# Side-chain edits in a minibinder against a bacterial ArsR-type protein

Target, an HTH arsR-type domain-containing protein: MDSSHAVRALSALSQETRLAVFRLLVRAGSEGLAAGRIAEALGVALPTLSFHLKELAQAGLVTSRAQSRFVIYTADYDQMSALLGFLTENCCRGIAAADPATDACCEPVGACEGTPS

Starting binder, 74 residues in three helices: SEEEKEFILKEYKKKEAFIRKILRENNASEEIMKDILELLIEVAAILIKYKGGPKPYEALRLAFKIMYELAQKQ

Folding the sequences together gives this model.
Amino acid sequence: MDSSHAVRALSALSQETRLAVFRLLVRAGSEGLAAGRIAEALGVALPTLSFHLKELAQAGLVTSRAQSRFVIYTADYDQMSALLGFLTENCCRGIAAADPATDACCEPVGACEGTPS
Amino acid sequence: SEEEKEFILKEYKKKEAFIRKILRENNASEEIMKDILELLIEVAAILIKYKGGPKPYEALRLAFKIMYELAQKQ
Repeated sequence: MDSSHAVRALSALSQETRLAVFRLLVRAGSEGLAAGRIAEALGVALPTLSFHLKELAQAGLVTSRAQSRFVIYTADYDQMSALLGFLTENCCRGIAAADPATDACCEPVGACEGTPS
Repeated sequence: SEEEKEFILKEYKKKEAFIRKILRENNASEEIMKDILELLIEVAAILIKYKGGPKPYEALRLAFKIMYELAQKQ
């Protein structure tokens, strides 16, 4: 993920309703939620919610699928993983310095020898 | 240890400043800034559970927790 993509993602989250929508979808997990359920949970009118879901999807934070007569929205975990990696680039060094026994790796290739267990 | 601590805080302040700059450009409140950092901590914790708990995700969660604390000292 490059910086322009990260800027678009953070910009999409910089609105109270969009942030609340995304948080709800993160907590819903891979099952996701239909737009009607999201609207009920947040007390937001469906046209307003549809606009916010479109903004989140354009930023790559949300995906959707058809299920019967409903559209189900989910948070995109791969995009979230990429965003977290971008935002913490070069920060894992601080964790290693605070606890040298921790094998945290944010260094370039060749500096990391451990694989995740 | 004090020198390493200063270096670490400087790196985290750079990332906090980046996020804060973007939020200001979108006219987001300081409360939204803190809410976003809390969300990123939660996302990191979910990825640890969902992906089987690899150490890189634990490091990410700690990093965002530090950034959250820096944001509160604005």

The site was mostly helical, spanning target residues V7 to R27 and Y77 to I95. All structures, and all verdicts on binding, came from computation rather than measurement. Each step edited the parent, the best design so far. Residues below belong to the binder unless assigned to the target.

## Helix 2 and the contact at target C91

Step 1 introduced D35N and L39R, and predicted affinity fell sharply. No reliable pose remained. In helix 2, the backbone of D35 had hydrogen-bonded to target R23, while L39 lay against target L13, F22 and R23. Arginine probably suited this largely nonpolar, positively flanked patch poorly.

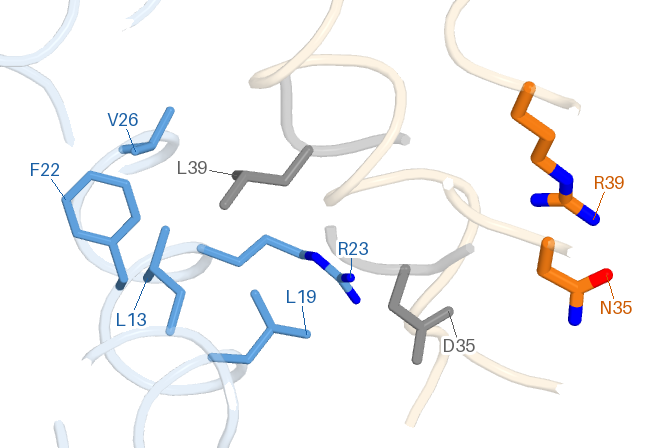
L39R and D35N laid onto the parent pose near target L13, F22 and R23, with old side chains gray, new ones orange and target residues blue. In every panel, a dashed line is a polar contact in that particular model; the description keeps to bonds found in a majority of the models.

Step 2 combined Y12I, L62N and K73Q, and the modelled interaction got stronger. I12, in helix 1, still touched target C91 but lacked the tyrosine's hydrogen bond to its backbone. N62 and Q73 made no lasting contact. E11 now reached target C91 and L23 reached target L10, suggesting that helix 1 had settled better. All three edits were carried forward.

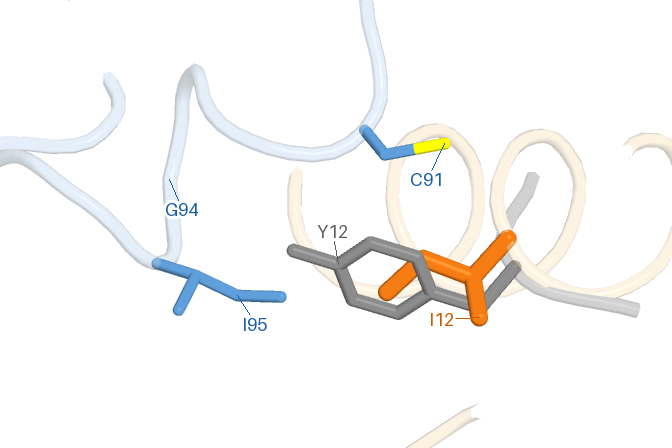
Y12I beside target C91, G94 and I95.

In step 3, E42H and V43A were predicted to impair binding severely. The binder could not be placed with confidence. Histidine gave up the carboxylate that had formed a salt bridge with target R27, and alanine offered less surface to target V26, M80 and L84. Either loss could have mattered.

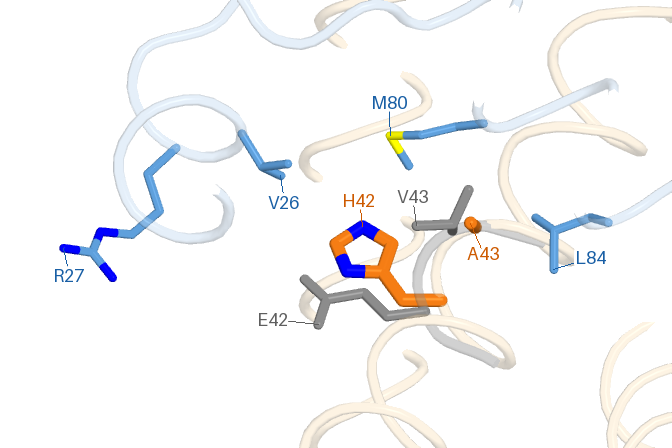
V43A and E42H with target V26, R27, M80 and L84.

## The hydrophobic centre and its borders

With K15W, I22V and P56V in step 4, predicted affinity dropped steeply. No dependable pose emerged. In helix 1, K15 had hydrogen-bonded to the backbone of target F86 and rested on target L87, while I22 covered target V7 and L10. P56 had no regular contact. The bulky tryptophan may have been hard to accommodate.

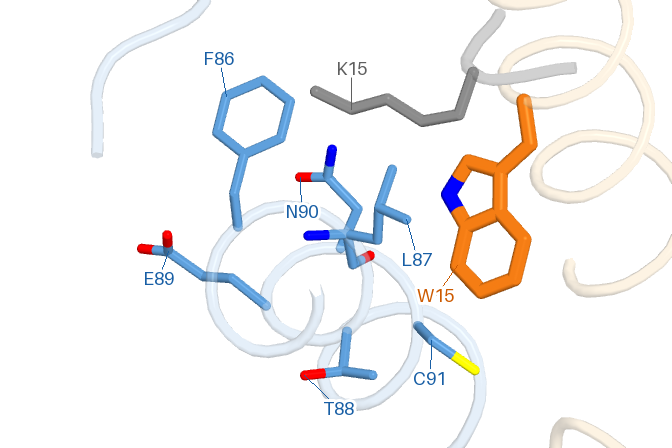
K15W beside target residues F86 to C91.

Step 5 tested E4H, V43Q and F64E, which weakened the modelled interaction. The pose shifted, and of the valine's three partners, Q43 kept only target M80. F64, in helix 3, had covered target L84, L87 and T88, whereas E64 merely grazed target V26 and Y77. Polar groups probably matched this nonpolar surface badly. Position 4 stayed off the interface.

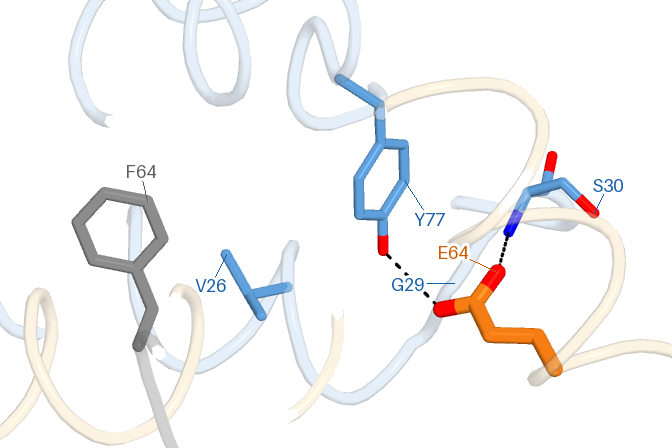
F64E near target V26 and Y77, with the old binder laid onto the new pose.

A28Y, I36Y and L39I, in step 6, brought a large fall in predicted affinity. The placement became uncertain. The loop residue A28 had sat against target S14, I36 against target L13 and L19, and L39 against target F22 and R23. Two added rings and an altered branch point may have crowded these contacts.

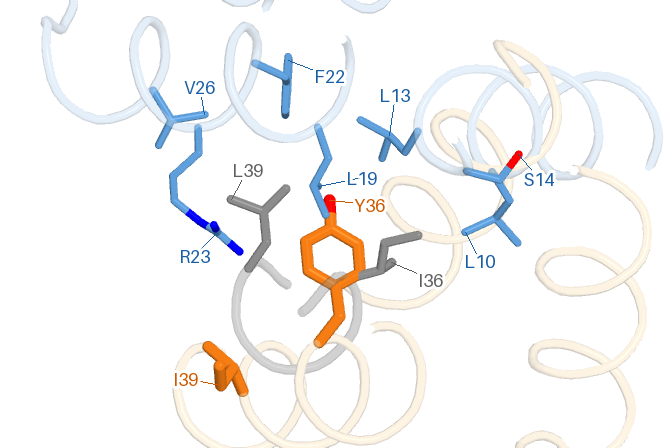
L39I and I36Y laid onto the parent pose near target L13, L19, F22 and R23.

Step 7 made E4Y, I12R and V43L, and the modelled interaction became much weaker. Yet R12 still met target C91, L43 kept target V26, M80 and L84, and Y4 only brushed target C92. L47 lost target Y77 while L40 gained target L87. These small changes did not explain so large a decline.

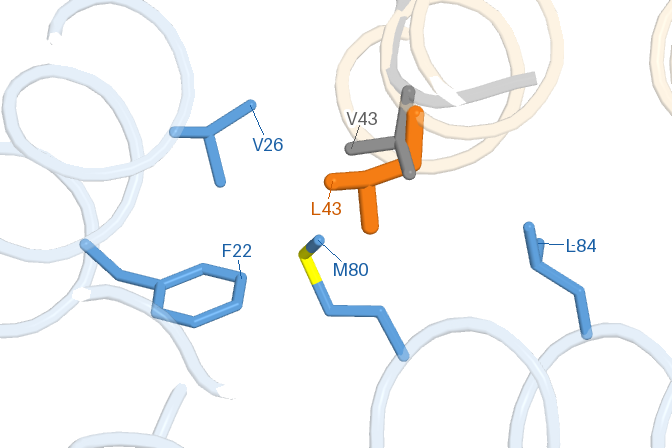
V43L among target F22, V26, M80 and L84.

The edits of step 8, N26Q, L47S and F64K, were predicted to impair binding greatly. No credible pose was found. Lengthening N26 may have disturbed its hydrogen bond to target S11. The other two edits removed hydrophobic side chains, L47 from target Y77 and S81, and F64 from target L84, L87 and T88.

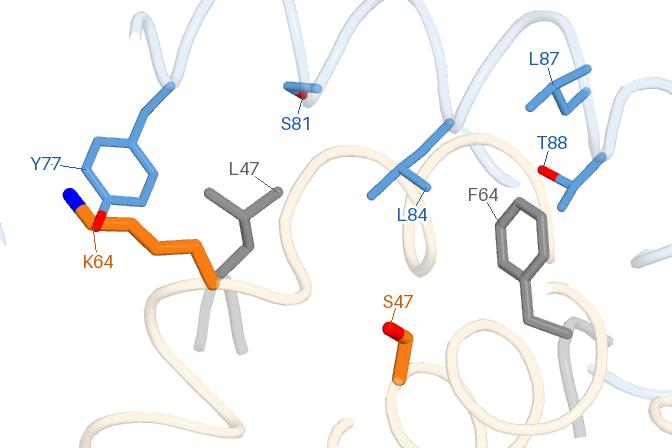
F64K and L47S laid onto the parent pose near target Y77, S81, L84 and L87.

In step 9, F18Y, I32F and D35T lowered predicted affinity markedly. The pose was again unresolved. F18 had nestled against target F86 and L87, where an added hydroxyl might lack a partner. The other edits put a ring where I32 had met target S14, and a less helix-friendly residue where the backbone had bonded to target R23.

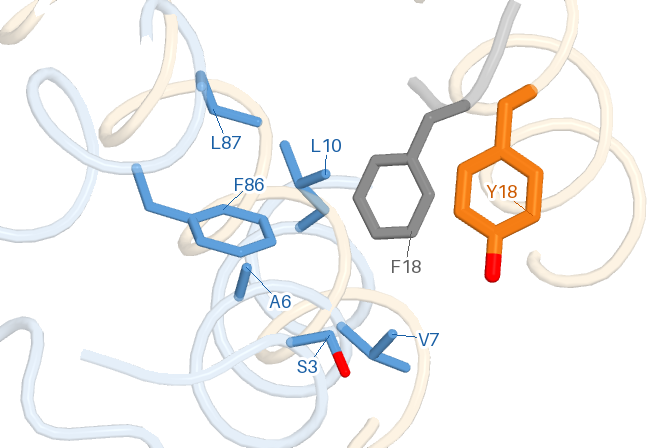
F18Y laid onto the parent pose among target V7, L10, F86 and L87.

## The rim around target R93 and I95

Step 10 paired I8S with A59Q, and predicted affinity rose. Position 8 touched the target only lightly before and after. A59 had scarcely reached target C92 and I95, but the longer Q59 lay against target I95 and hydrogen-bonded to its backbone. F7 also gained target R93. Polar groups may suit this rim because it offers backbone partners. Both edits were kept.

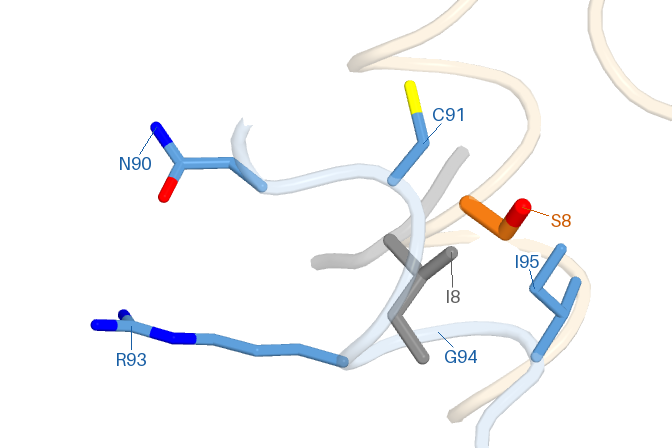
I8S beside target C91, R93, G94 and I95.

F7Y, I22V and L60Q followed in step 11 and were predicted to improve binding. Y7 added target N90 to the existing contact with target R93, a polar setting that plausibly suited its hydroxyl. V22 retained target V7 and L10, and Q60 retained target L84 and T88. I12 and N62 both gained target I95. This variant became the parent, and its acceptance of I22V pointed to the other edits in step 4.

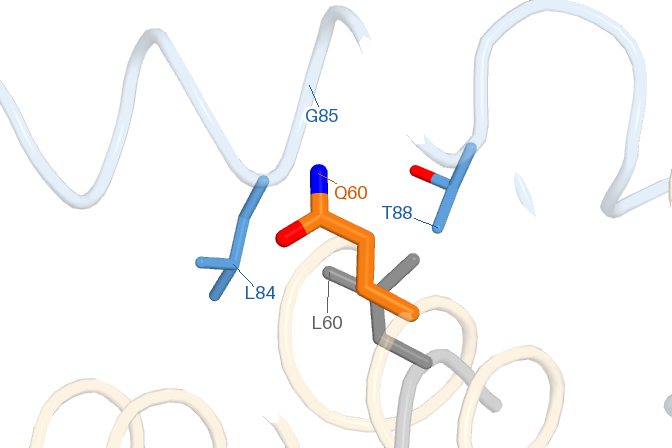
L60Q against target L84, G85 and T88.

K51R and E58R left predicted affinity essentially unchanged in step 12, so the parent stayed. R51 preserved the lysine's salt bridge with target D78. R58 reached target A97, where the glutamate had made no lasting contact, but Y7 lost target R93 and N62 lost target I95, perhaps offsetting the gain.

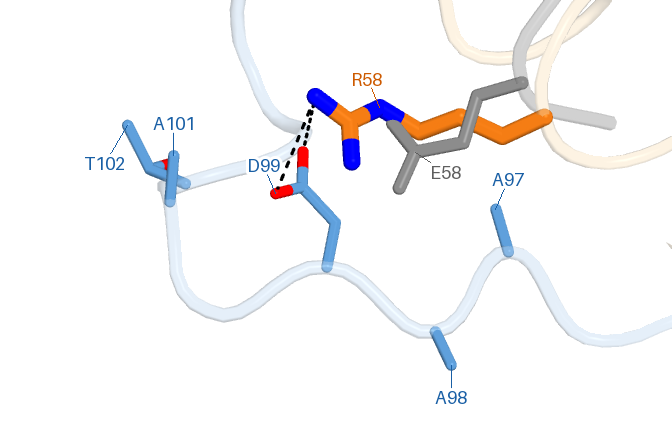
E58R near target A97, A98 and D99.

Step 13 applied S8I, D35N and V43M, and the modelled interaction held level. In a shifted pose, I8 traded the serine's hydrogen bonds to the backbone of target R93 and G94 for contact with target C91. Flexible M43 added target F22 to the valine's partners. N35, like the aspartate, only skimmed target L19 and R23, making L39R the likelier cause in step 1. The parent was retained.

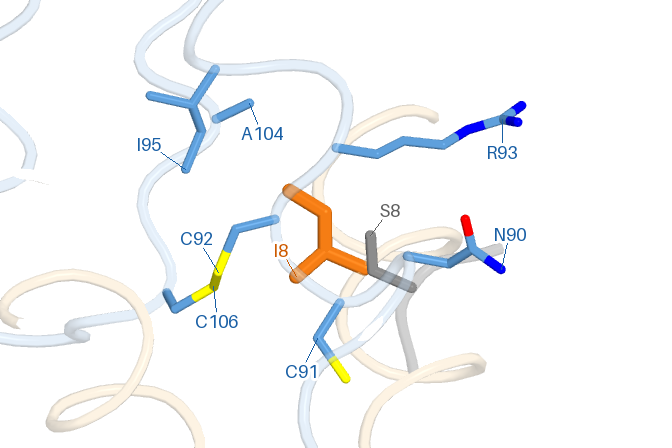
S8I near target C91, R93 and I95.

## The surface around target L84 and L87

In step 14, L40Q and E42Y were predicted to impair binding. L40 had rested on target L87, whereas Q40 brought its amide to nonpolar target L84. Y42 touched target V26, R27 and C106 but could not form the salt bridge to target R27. The broader contact apparently did not make up for the poorer chemical match.

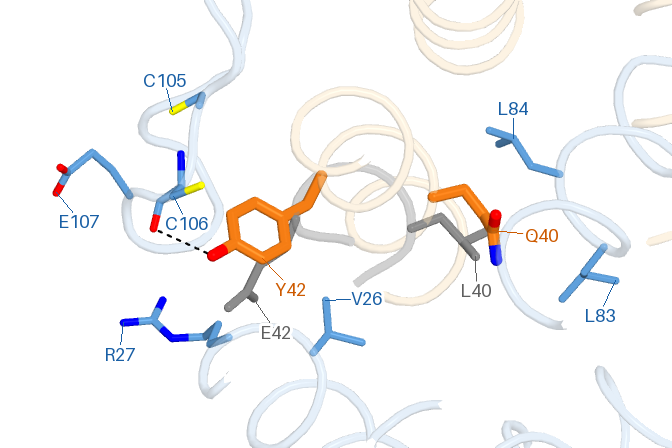
E42Y and L40Q with target V26, R27, L84 and C106.

Predicted affinity fell heavily with step 15's L40R, P56A and A63V. R40 placed a charged side chain against target L87, and A56 barely reached target C105. V63 pressed on target T88, C91, C92 and I95, where alanine had made only light contact. Y7 lost both its partners and S8 its bond to target G94, so the added bulk may have displaced the rim.

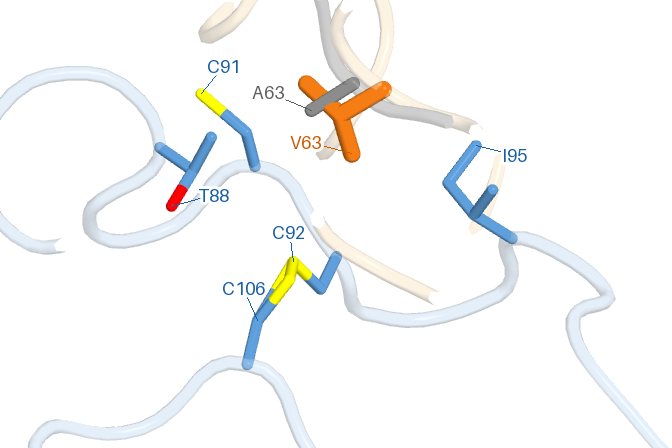
A63V among target T88, C91, C92 and I95.

Step 16 comprised K15L, P56E and A63G, and the modelled interaction got weaker. L15 kept target L87 but gave up the lysine's hydrogen bond to the backbone of target F86, its salt bridge with target E89 and its contact with target C91. E56 stayed clear, and G63 just touched target C92. The lost polar links, or glycine's tendency to loosen a helix, may have contributed.

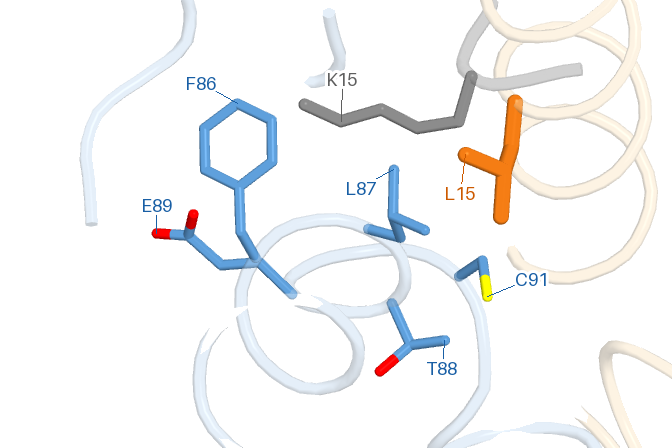
K15L beside target F86, L87, E89 and C91.

E11S, K15M and Q60E made little difference to predicted affinity in step 17, and were not adopted. The pose moved, and S11 left target N90 and C91. M15 lost the lysine's polar links and lay on target T88, as did E60, which no longer met target L84. A new salt bridge from E38 to target R23 may have compensated, so lysine at position 15 did not appear indispensable.

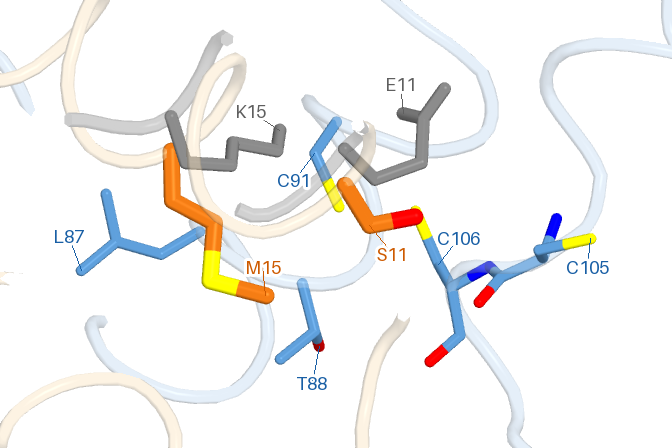
K15M and E11S near target L87, T88, C91 and C105, with the old binder laid onto the new pose.

With A44K and P56E, step 18 lowered predicted affinity. A44 had hardly touched target L84, but K44 lay against it. Q60 lost that same leucine, and S8 lost its bond to target G94. The lysine may have intruded on nonpolar packing, although E56, despite making no contact, could not be ruled out.

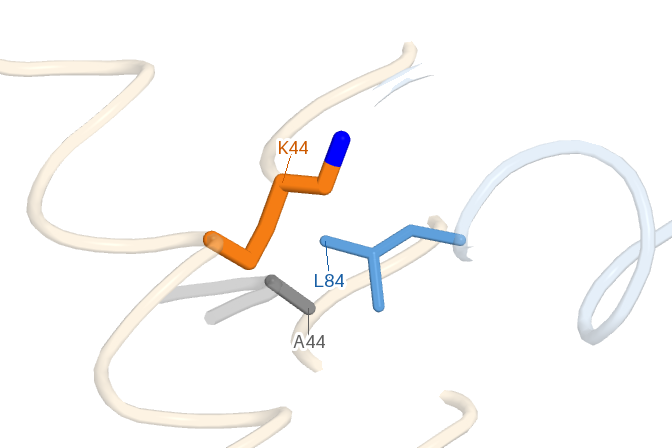
A44K against target L84.

Step 19 introduced I12F, I36N and V43F, which greatly weakened the modelled interaction. No trustworthy pose was obtained. Rigid rings replaced I12, against target C91 and I95, and V43, against target V26, M80 and L84, possibly overfilling both sites. Asparagine also removed the hydrophobic partner of target L13 and L19.

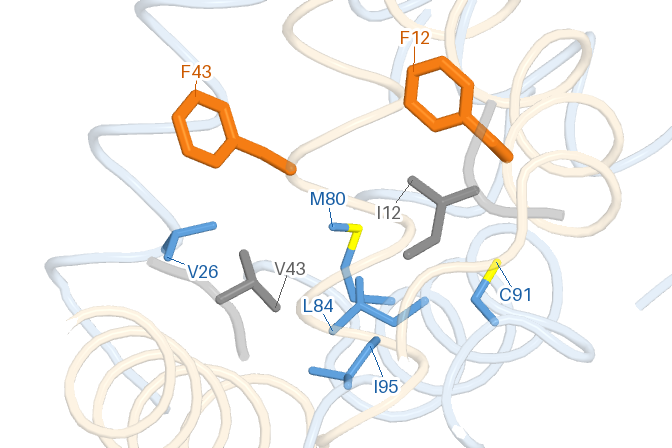
V43F and I12F laid onto the parent pose near target V26, M80, L84, C91 and I95.

## The interface as a whole

The best design came from step 11 and carried F7Y, I8S, Y12I, I22V, A59Q, L60Q, L62N and K73Q. Its interface was modelled with confidence, and its predicted affinity was far above that of the starting binder.

Final sequence: SEEEKEYSLKEIKKKEAFIRKVLRENNASEEIMKDILELLIEVAAILIKYKGGPKPYEQQRNAFKIMYELAQQQ

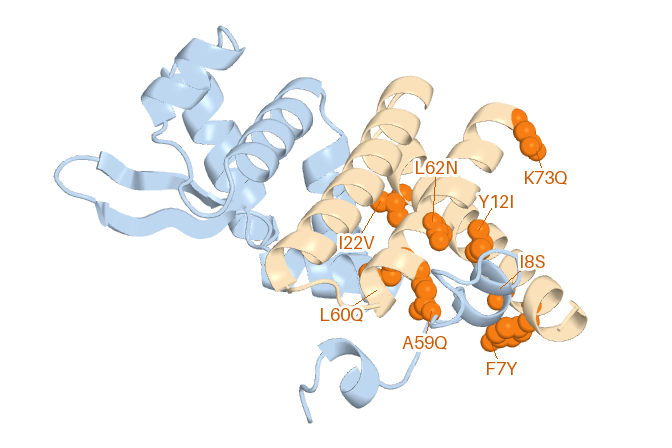
The final complex, with the target pale blue, the binder pale orange and side chains that differ from the start as orange spheres.

Because edits came in groups, preferences at single positions remained inferences. The predictions favored a hydrophobic centre: F18, I19, V22 and L23 over target V7, L10 and L87; I36 and L39 on target L13, L19 and F22; and L40, V43, L47 and F64 across target V26, Y77, M80, L84 and L87. Position 43 also tolerated methionine in a shifted pose.

Around that centre, they favored E42 opposite target R27, a positive residue at 51 opposite target D78, N26 bonding to target S11, and K15 near target F86 and E89. The rim from target N90 to I95 suited aliphatic I12 alongside polar Y7, S8 and Q59, with alanine kept at 63. They disfavored variants that put charged or polar groups at 36, 39, 40, 44 or 64, or new aromatic rings at 12, 15, 32, 36 or 43.